The target is the putative pterin-4-alpha-carbinolamine dehydratase of Colwellia psychrerythraea: MTVQSNNKLASQVCEACHVDAPKVSDEELKELIGLIPDWVPQVRDNVMMLEREYKFKNYKLAWAFANKVSELAESEFHHPSILLEWGKVTVTWWTHSIGGLHKNDFICAAKTDQLGD

The starting binder is a nanobody (VHH): QVQLQESGGGLVQAGGSLKLSCTASGLTFKYEGMGWFRQIARKKREFVASIGLLGIYINYLDSVKGRFIISRDDAKNTLYLQMNSLKPEDTAVYYCAAGRNRPRLTKPEDYDYWGQGTQVTVSS

The site spans a helical patch of the target (Asp26, Leu29, Lys30, Ile33), a loop (Pro37 to Trp39) and strands (Val40 to Arg44, Met48, Glu51, Glu53). At the start, the binder's CDR1 reaches Asp26, Val43 and Met48, its CDR2 gathers around Pro41 and touches the helix, and its CDR3 runs along Val40 to Arg44. Both chains are numbered sequentially, with no antibody scheme. All structures and binding outcomes here are computed, and none comes from experiment.

## Candidate 1: I56Y

The CDR2 substitution I56Y is predicted to weaken binding greatly relative to the starting design, which serves as the baseline. Ile56 rests against target Pro41, whereas the tyrosine variant cannot be placed reliably on the target. The ring may be too bulky for this spot.

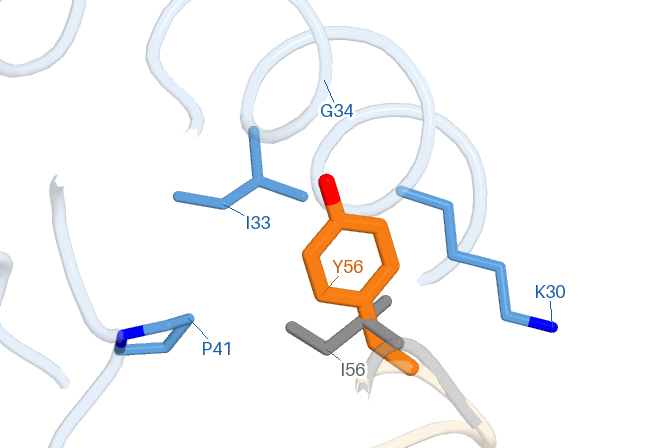
I56Y beside target Lys30, Ile33, Gly34 and Pro41, with the old side chain gray, the new one orange and target residues blue. In every panel, a dashed line is a polar contact in that particular model; some don't hold up in repeat predictions, and the text doesn't count them.

## Candidate 2: Y31D and E32Y

Together, Y31D and E32Y in CDR1 have a negative predicted effect. Tyr31 lies against target Val43 and Met48, while Glu32 has no regular partner. The candidate has no dependable pose. A carboxylate plausibly suits that hydrophobic patch poorly, but either substitution could be responsible.

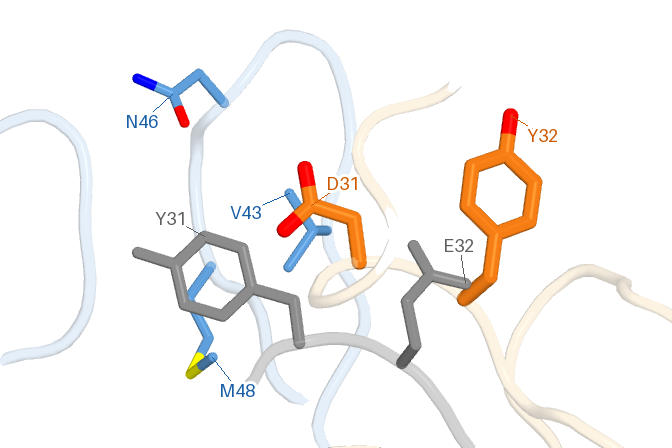
Y31D and E32Y with target Val43, Asn46 and Met48.

## Candidate 3: Y57H

With Y57H in CDR2, the nanobody is predicted to bind more tightly, and this becomes the baseline. Tyr57 hydrogen-bonds to the backbone of target Trp39 and leans on Pro41. His57 keeps that bond, adds one to the Pro37 backbone and packs against Val40. The shorter ring probably positions its polar atoms better for this loop. The gain comes even though binder Tyr31 and Leu53 leave target Met48, and binder Arg100 loses its hydrogen bond to Gln42.

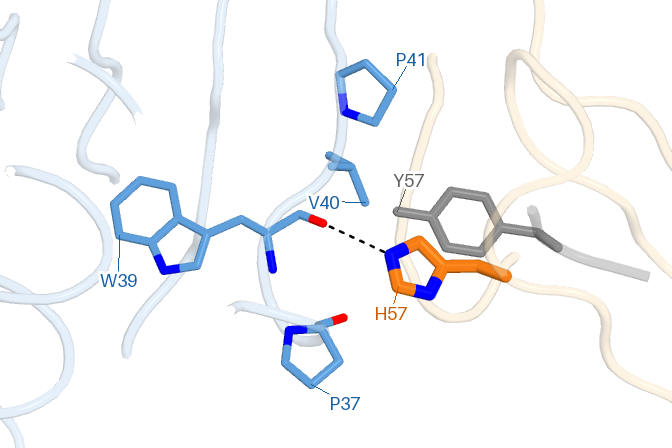
Y57H with target Pro37, Trp39, Val40 and Pro41.

## Candidate 4: I56Y and R100P

Combining I56Y with R100P in CDR3 is predicted to be very harmful. In the baseline, Ile56 nestles among target Lys30, Ile33 and Pro41. Arg100 lies against target Gln42 and forms a salt bridge with Glu51, though it is near the like-charged Arg44. No convincing complex emerges for the candidate. I56Y alone has a similar effect on the starting design, so the proline's share is unknown.

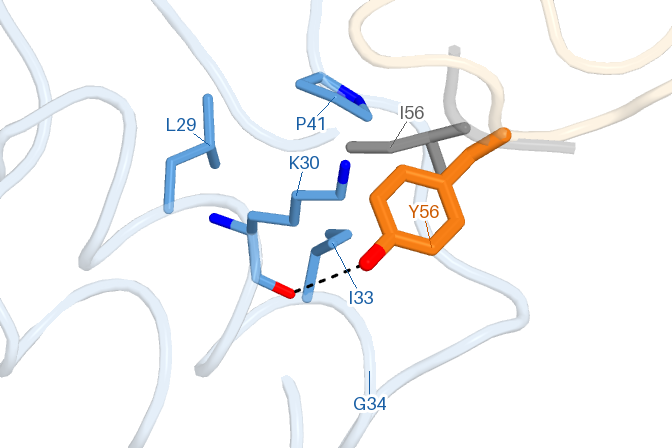
I56Y with target Leu29, Lys30, Ile33, Gly34 and Pro41.

## Candidate 5: Y31N and L53M

Y31N in CDR1 and L53M in CDR2 are jointly predicted to strengthen binding, and both are carried forward. Asn31 keeps the tyrosine's contact with target Val43 but gives up its hydrogen bond to Asn46. Met53 retains the leucine's contact with target Pro41 and also reaches Val43. A longer, flexible nonpolar chain may cover this strand better, although neither substitution is tested alone.

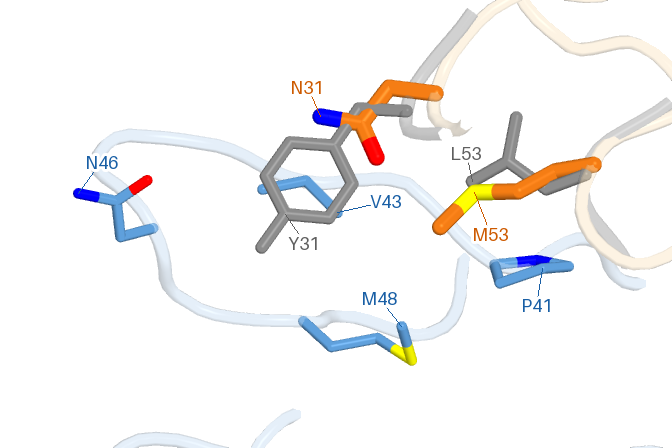
L53M and Y31N with target Pro41, Val43, Asn46 and Met48.

## Candidate 6: K30R

K30R in the binder's CDR1 leaves predicted binding about the same and is not adopted. Binder Lys30 forms a salt bridge with target Asp26 in the starting design but has no lasting contact in this baseline. Arg30 only grazes Asp26, and binder His57 loses its bond to the Trp39 backbone. The choice of positive side chain seems to matter little here.

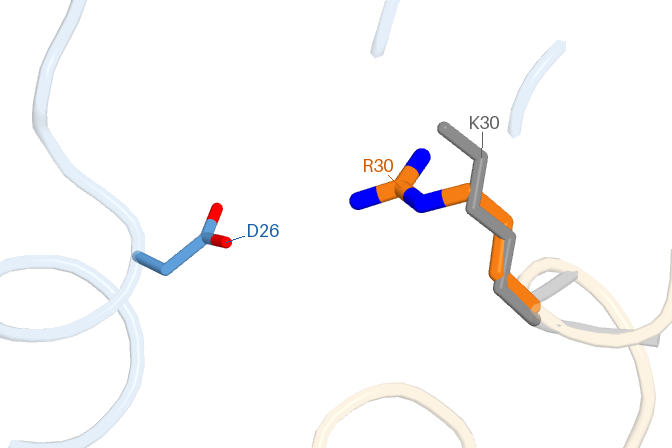
Binder K30R with target Asp26.

## Candidate 7: L54N and H57N

The CDR2 pair L54N and H57N is predicted to bind far more weakly. Leu54 sits against target Asp26 and Leu29, with its backbone hydrogen-bonded to target Lys30, while His57 holds the loop backbone and touches Val40. The candidate's placement is uncertain. Asparagine may be too polar to replace the leucine or too short to replace the histidine, and the pair cannot distinguish these explanations.

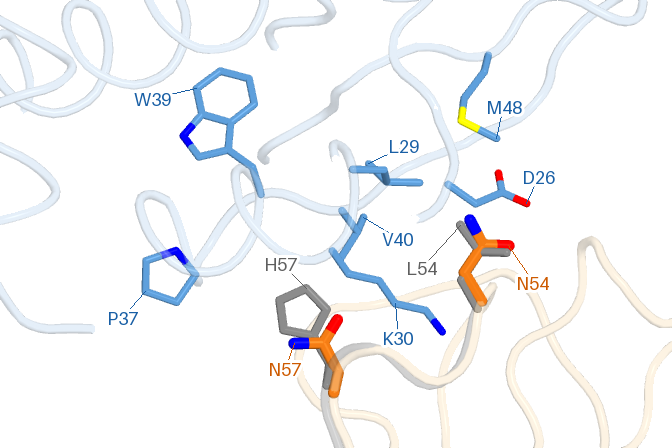
L54N and H57N with target Asp26, Leu29, Lys30, Pro37, Trp39 and Val40.

## Candidate 8: I56E

The predicted effect of I56E is strongly negative. Where isoleucine fits among target Lys30, Ile33 and Pro41, glutamate merely brushes Ile33 and Pro41. Binder Leu54 gains contact with Pro41 but loses its Asp26 packing and its bond to target Lys30, and binder His57 leaves Val40. Despite the nearby lysine, this spot appears to call for nonpolar packing rather than a countercharge.

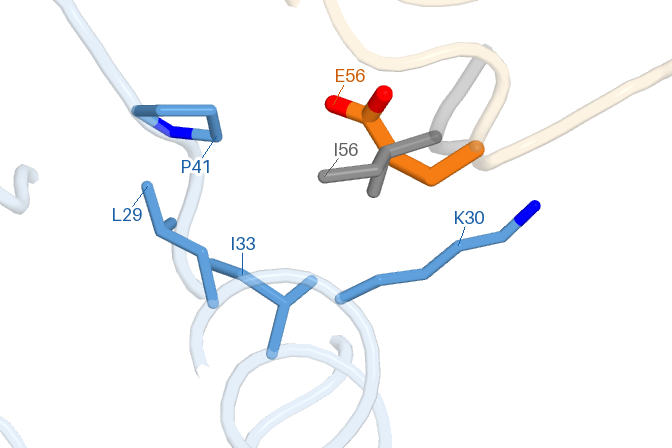
I56E with target Leu29, Lys30, Ile33 and Pro41.

## Candidate 9: R104K

R104K in CDR3 is predicted to be harmless but no improvement, so the baseline stands. Arg104 forms a salt bridge with target Asp38, whereas Lys104 finds no consistent partner. Binder His57 also loses its bond to the Trp39 backbone. The bridge seems dispensable, as ion pairs competing with water often are.

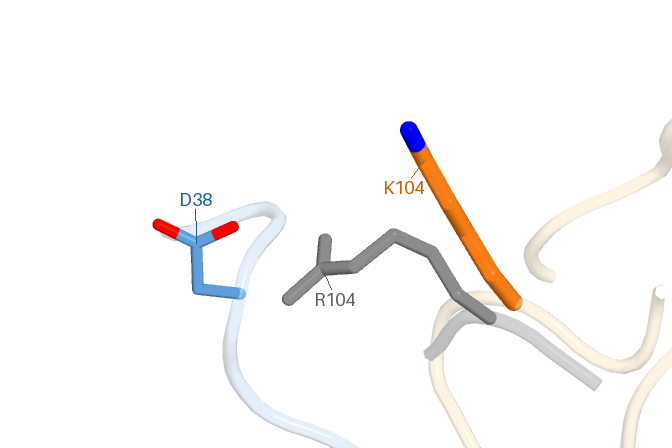
R104K with target Asp38.

## Candidate 10: I56V

Predicted binding is essentially unchanged by I56V, and isoleucine stays. Val56 still meets target Lys30 and Ile33 but no longer reaches Pro41, while binder Arg100 gains a salt bridge with target Glu53. A slightly smaller branched hydrocarbon apparently preserves enough of the packing against the helix.

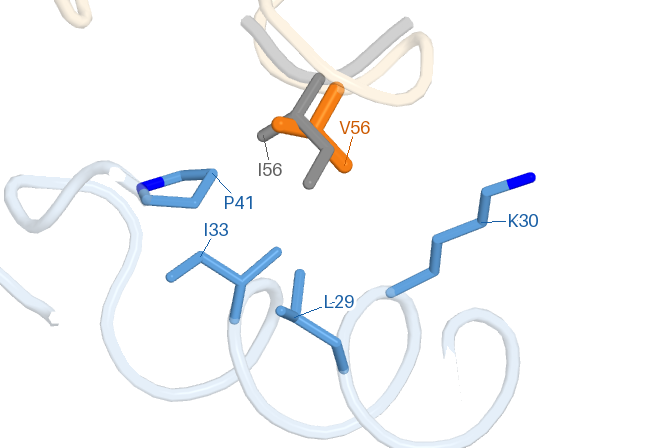
I56V with target Leu29, Lys30, Ile33 and Pro41.

## Candidate 11: N31T and N101G

N31T in CDR1 with N101G in CDR3 is predicted to weaken binding sharply. Asn31 touches target Val43. Asn101 hydrogen-bonds to the backbone of target Pro41 and, through its own backbone, to Gln42. The candidate yields no trustworthy pose. Glycine removes the side-chain amide and may loosen CDR3, but a cost from threonine cannot be excluded.

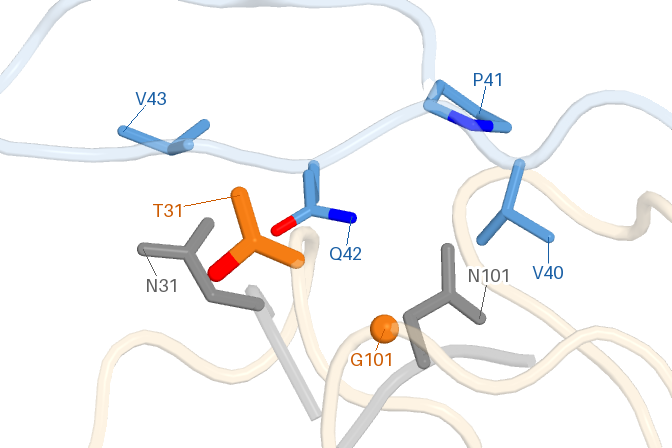
N101G and N31T with target Val40, Pro41, Gln42 and Val43.

## Candidate 12: I56E and N101D

A candidate carrying I56E and N101D is predicted to bind much more weakly. It alters both the Ile56 packing against target Lys30, Ile33 and Pro41 and the Asn101 link to the strand, and no reliable arrangement is found. A charged aspartate cannot donate a side-chain hydrogen bond as asparagine does. Still, I56E alone carries a large predicted penalty, so this says little about N101D.

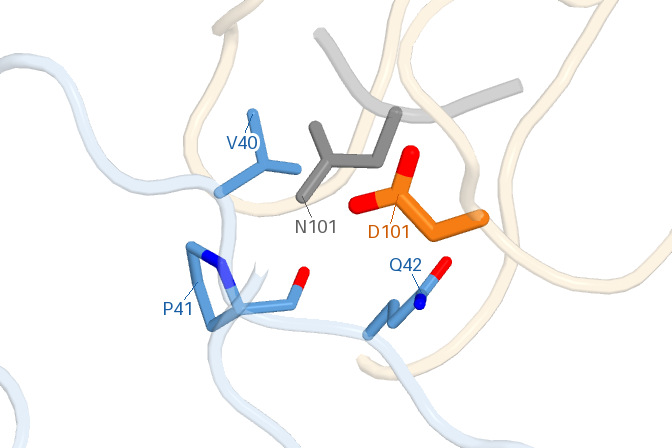
N101D with target Val40, Pro41 and Gln42.

## Candidate 13: P103Y

In CDR3, P103Y is predicted to be harmful. Tyr103 keeps the proline's packing against target Asp38 and Val40 and adds a hydrogen bond to Asp38, while binder Met53 gains Met48. However, binder Leu54 loses its bond to target Lys30, Ile56 its contact with Pro41, and His57 its bond to Trp39. The larger residue may shift the nanobody at CDR2's expense.

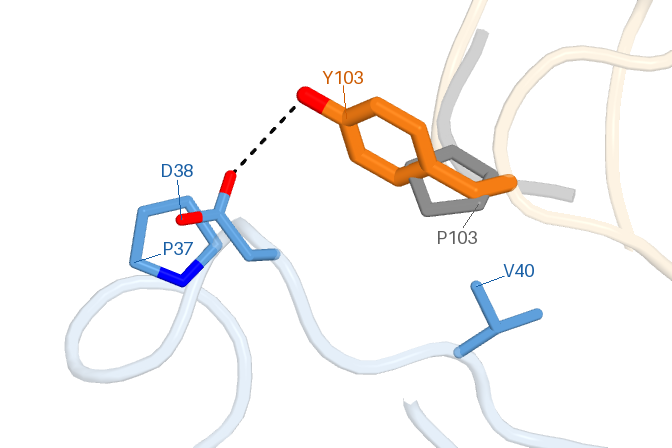
P103Y with target Pro37, Asp38 and Val40.

## Candidate 14: H57L and R102Y

For H57L in CDR2 with R102Y in CDR3, the predicted effect is large and negative. His57 bonds to the backbone of target Pro37 and Trp39, and Arg102 pairs with target Glu53. The new side chains cannot reproduce these polar interactions, and the candidate has no well-defined position on the target. Losing the histidine's bonds is a plausible cause, though it is not isolated.

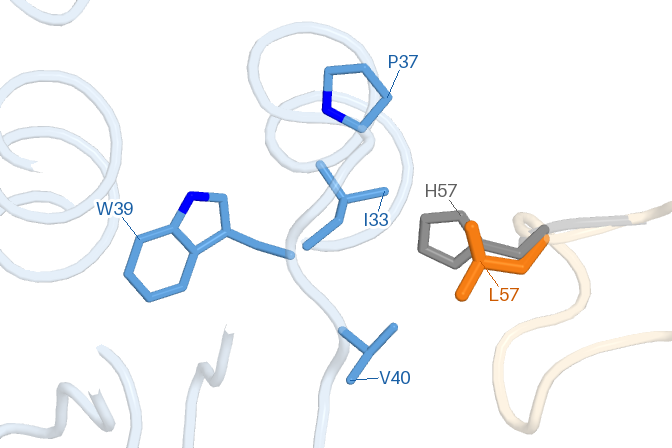
H57L, laid onto the earlier design's pose, with target Ile33, Pro37, Trp39 and Val40.

## Candidate 15: G55D

G55D in CDR2 is predicted to be helpful and joins the baseline. Neither Gly55 nor Asp55 makes a persistent contact with the target, although binder Asn101 gains packing against target Val40. The contacts do not readily explain the improvement. An indirect effect on loop shape is one possibility.

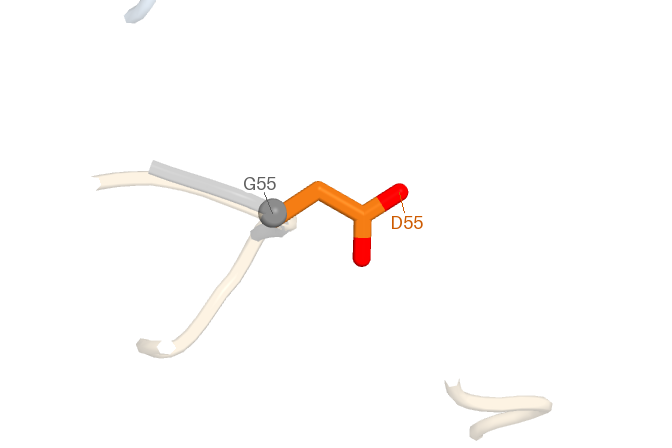
G55D, with no target residue close enough to be drawn.

## Candidate 16: N101S

N101S is predicted to weaken binding. In the baseline, Asn101 packs against target Val40, hydrogen-bonds to the Pro41 backbone, and engages Gln42 through both side chain and backbone. Ser101 keeps only the bond from its backbone to Gln42. Serine is probably too short to do the amide's work along this strand.

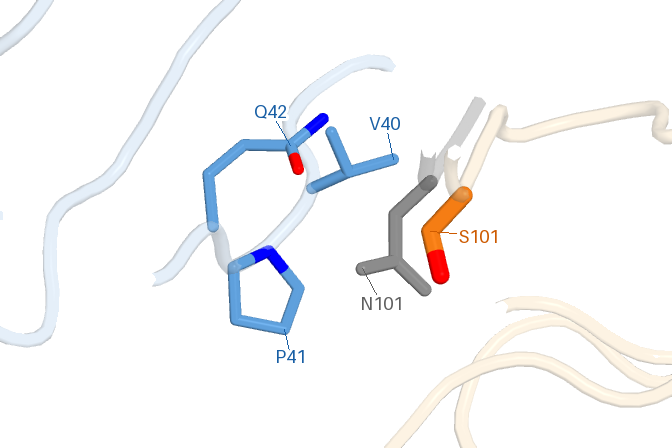
N101S with target Val40, Pro41 and Gln42.

## Candidate 17: I56S

With I56S, the nanobody is predicted to bind far more weakly. Serine only skims target Ile33 and Pro41 and loses the packing against target Lys30. Binder Met53 also parts from target Val43, Asn101 from Val40, and Arg102 from Glu53. New salt bridges, from binder Asp55 to target Lys30 and binder Arg100 to target Glu53, do not compensate. This again suggests that position 56 needs nonpolar bulk.

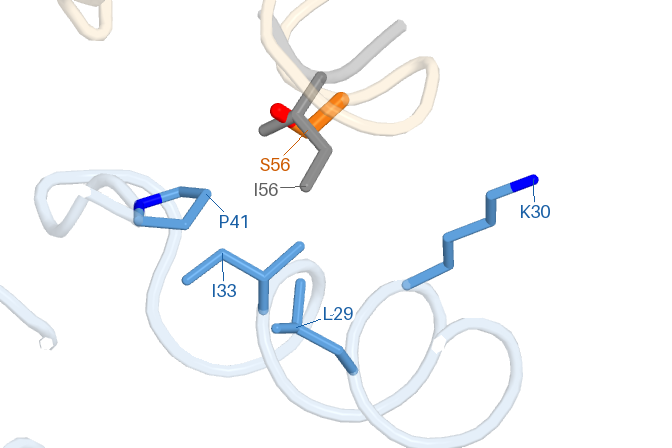
I56S with target Leu29, Lys30, Ile33 and Pro41.

## Candidate 18: R102G

The predicted effect of R102G is roughly neutral, and the baseline keeps arginine. The salt bridge to target Glu53 disappears, and Gly102 makes only faint contact with Val40. Binder Met53 gains target Met48, while binder Asn101 loses Val40. The bridge appears to contribute little, which points to H57L or the added tyrosine bulk as the trouble in candidate 14.

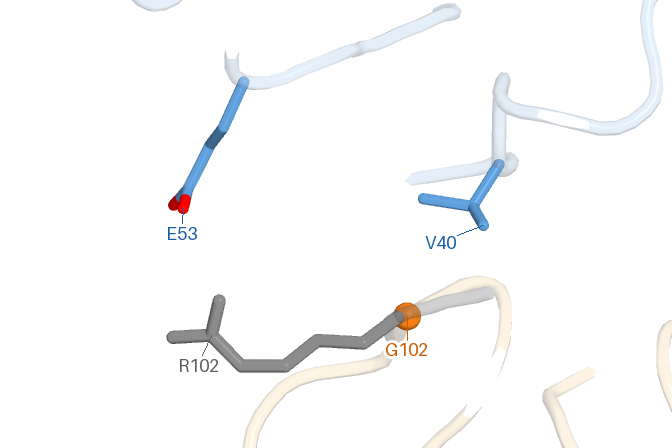
R102G with target Val40 and Glu53.

## The final design

The best design overall is candidate 15, carrying Y31N, L53M, G55D and Y57H: QVQLQESGGGLVQAGGSLKLSCTASGLTFKNEGMGWFRQIARKKREFVASIGMLDIHINYLDSVKGRFIISRDDAKNTLYLQMNSLKPEDTAVYYCAAGRNRPRLTKPEDYDYWGQGTQVTVSS

It is predicted to bind far more tightly than the starting design, with moderate confidence in the modelled interface.

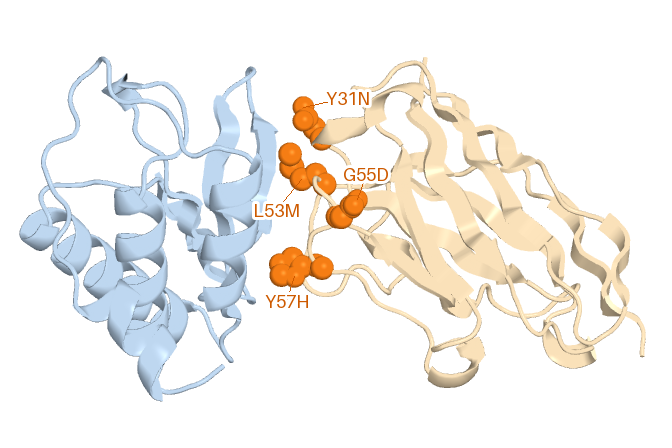
The whole final complex, with the target pale blue, the binder pale orange and the side chains that differ from the start as orange spheres.

## What this target wants

The predictions favor a nonpolar CDR2 surface spanning the target's helix and strand. Binder position 56 gives the clearest lesson: it needs a medium-sized, branched hydrocarbon, isoleucine or valine, against target Lys30 and Ile33. Beside it, Leu54 covers target Asp26 and Leu29, Met53 covers Pro41 and Val43, and Asn31 from CDR1 also touches Val43. Support for these neighbors comes only from paired substitutions.

The predictions also favor compact polar side chains that reach the target's backbone: histidine at binder position 57 for the Pro37 to Trp39 loop, and asparagine at 101 for Pro41. Proline is preferred to tyrosine at 103, and aspartate to glycine at 55, the latter without a clear structural reason.

The substitutions to avoid are tyrosine, glutamate or serine at 56 and a shorter side chain at 101, and replacing Leu54 or His57 looks risky. The salt bridges from binder Arg102 and Arg104 can each be lost at little predicted cost, so nonpolar packing and hydrogen bonds to the target's backbone deserve priority over extra charge pairs.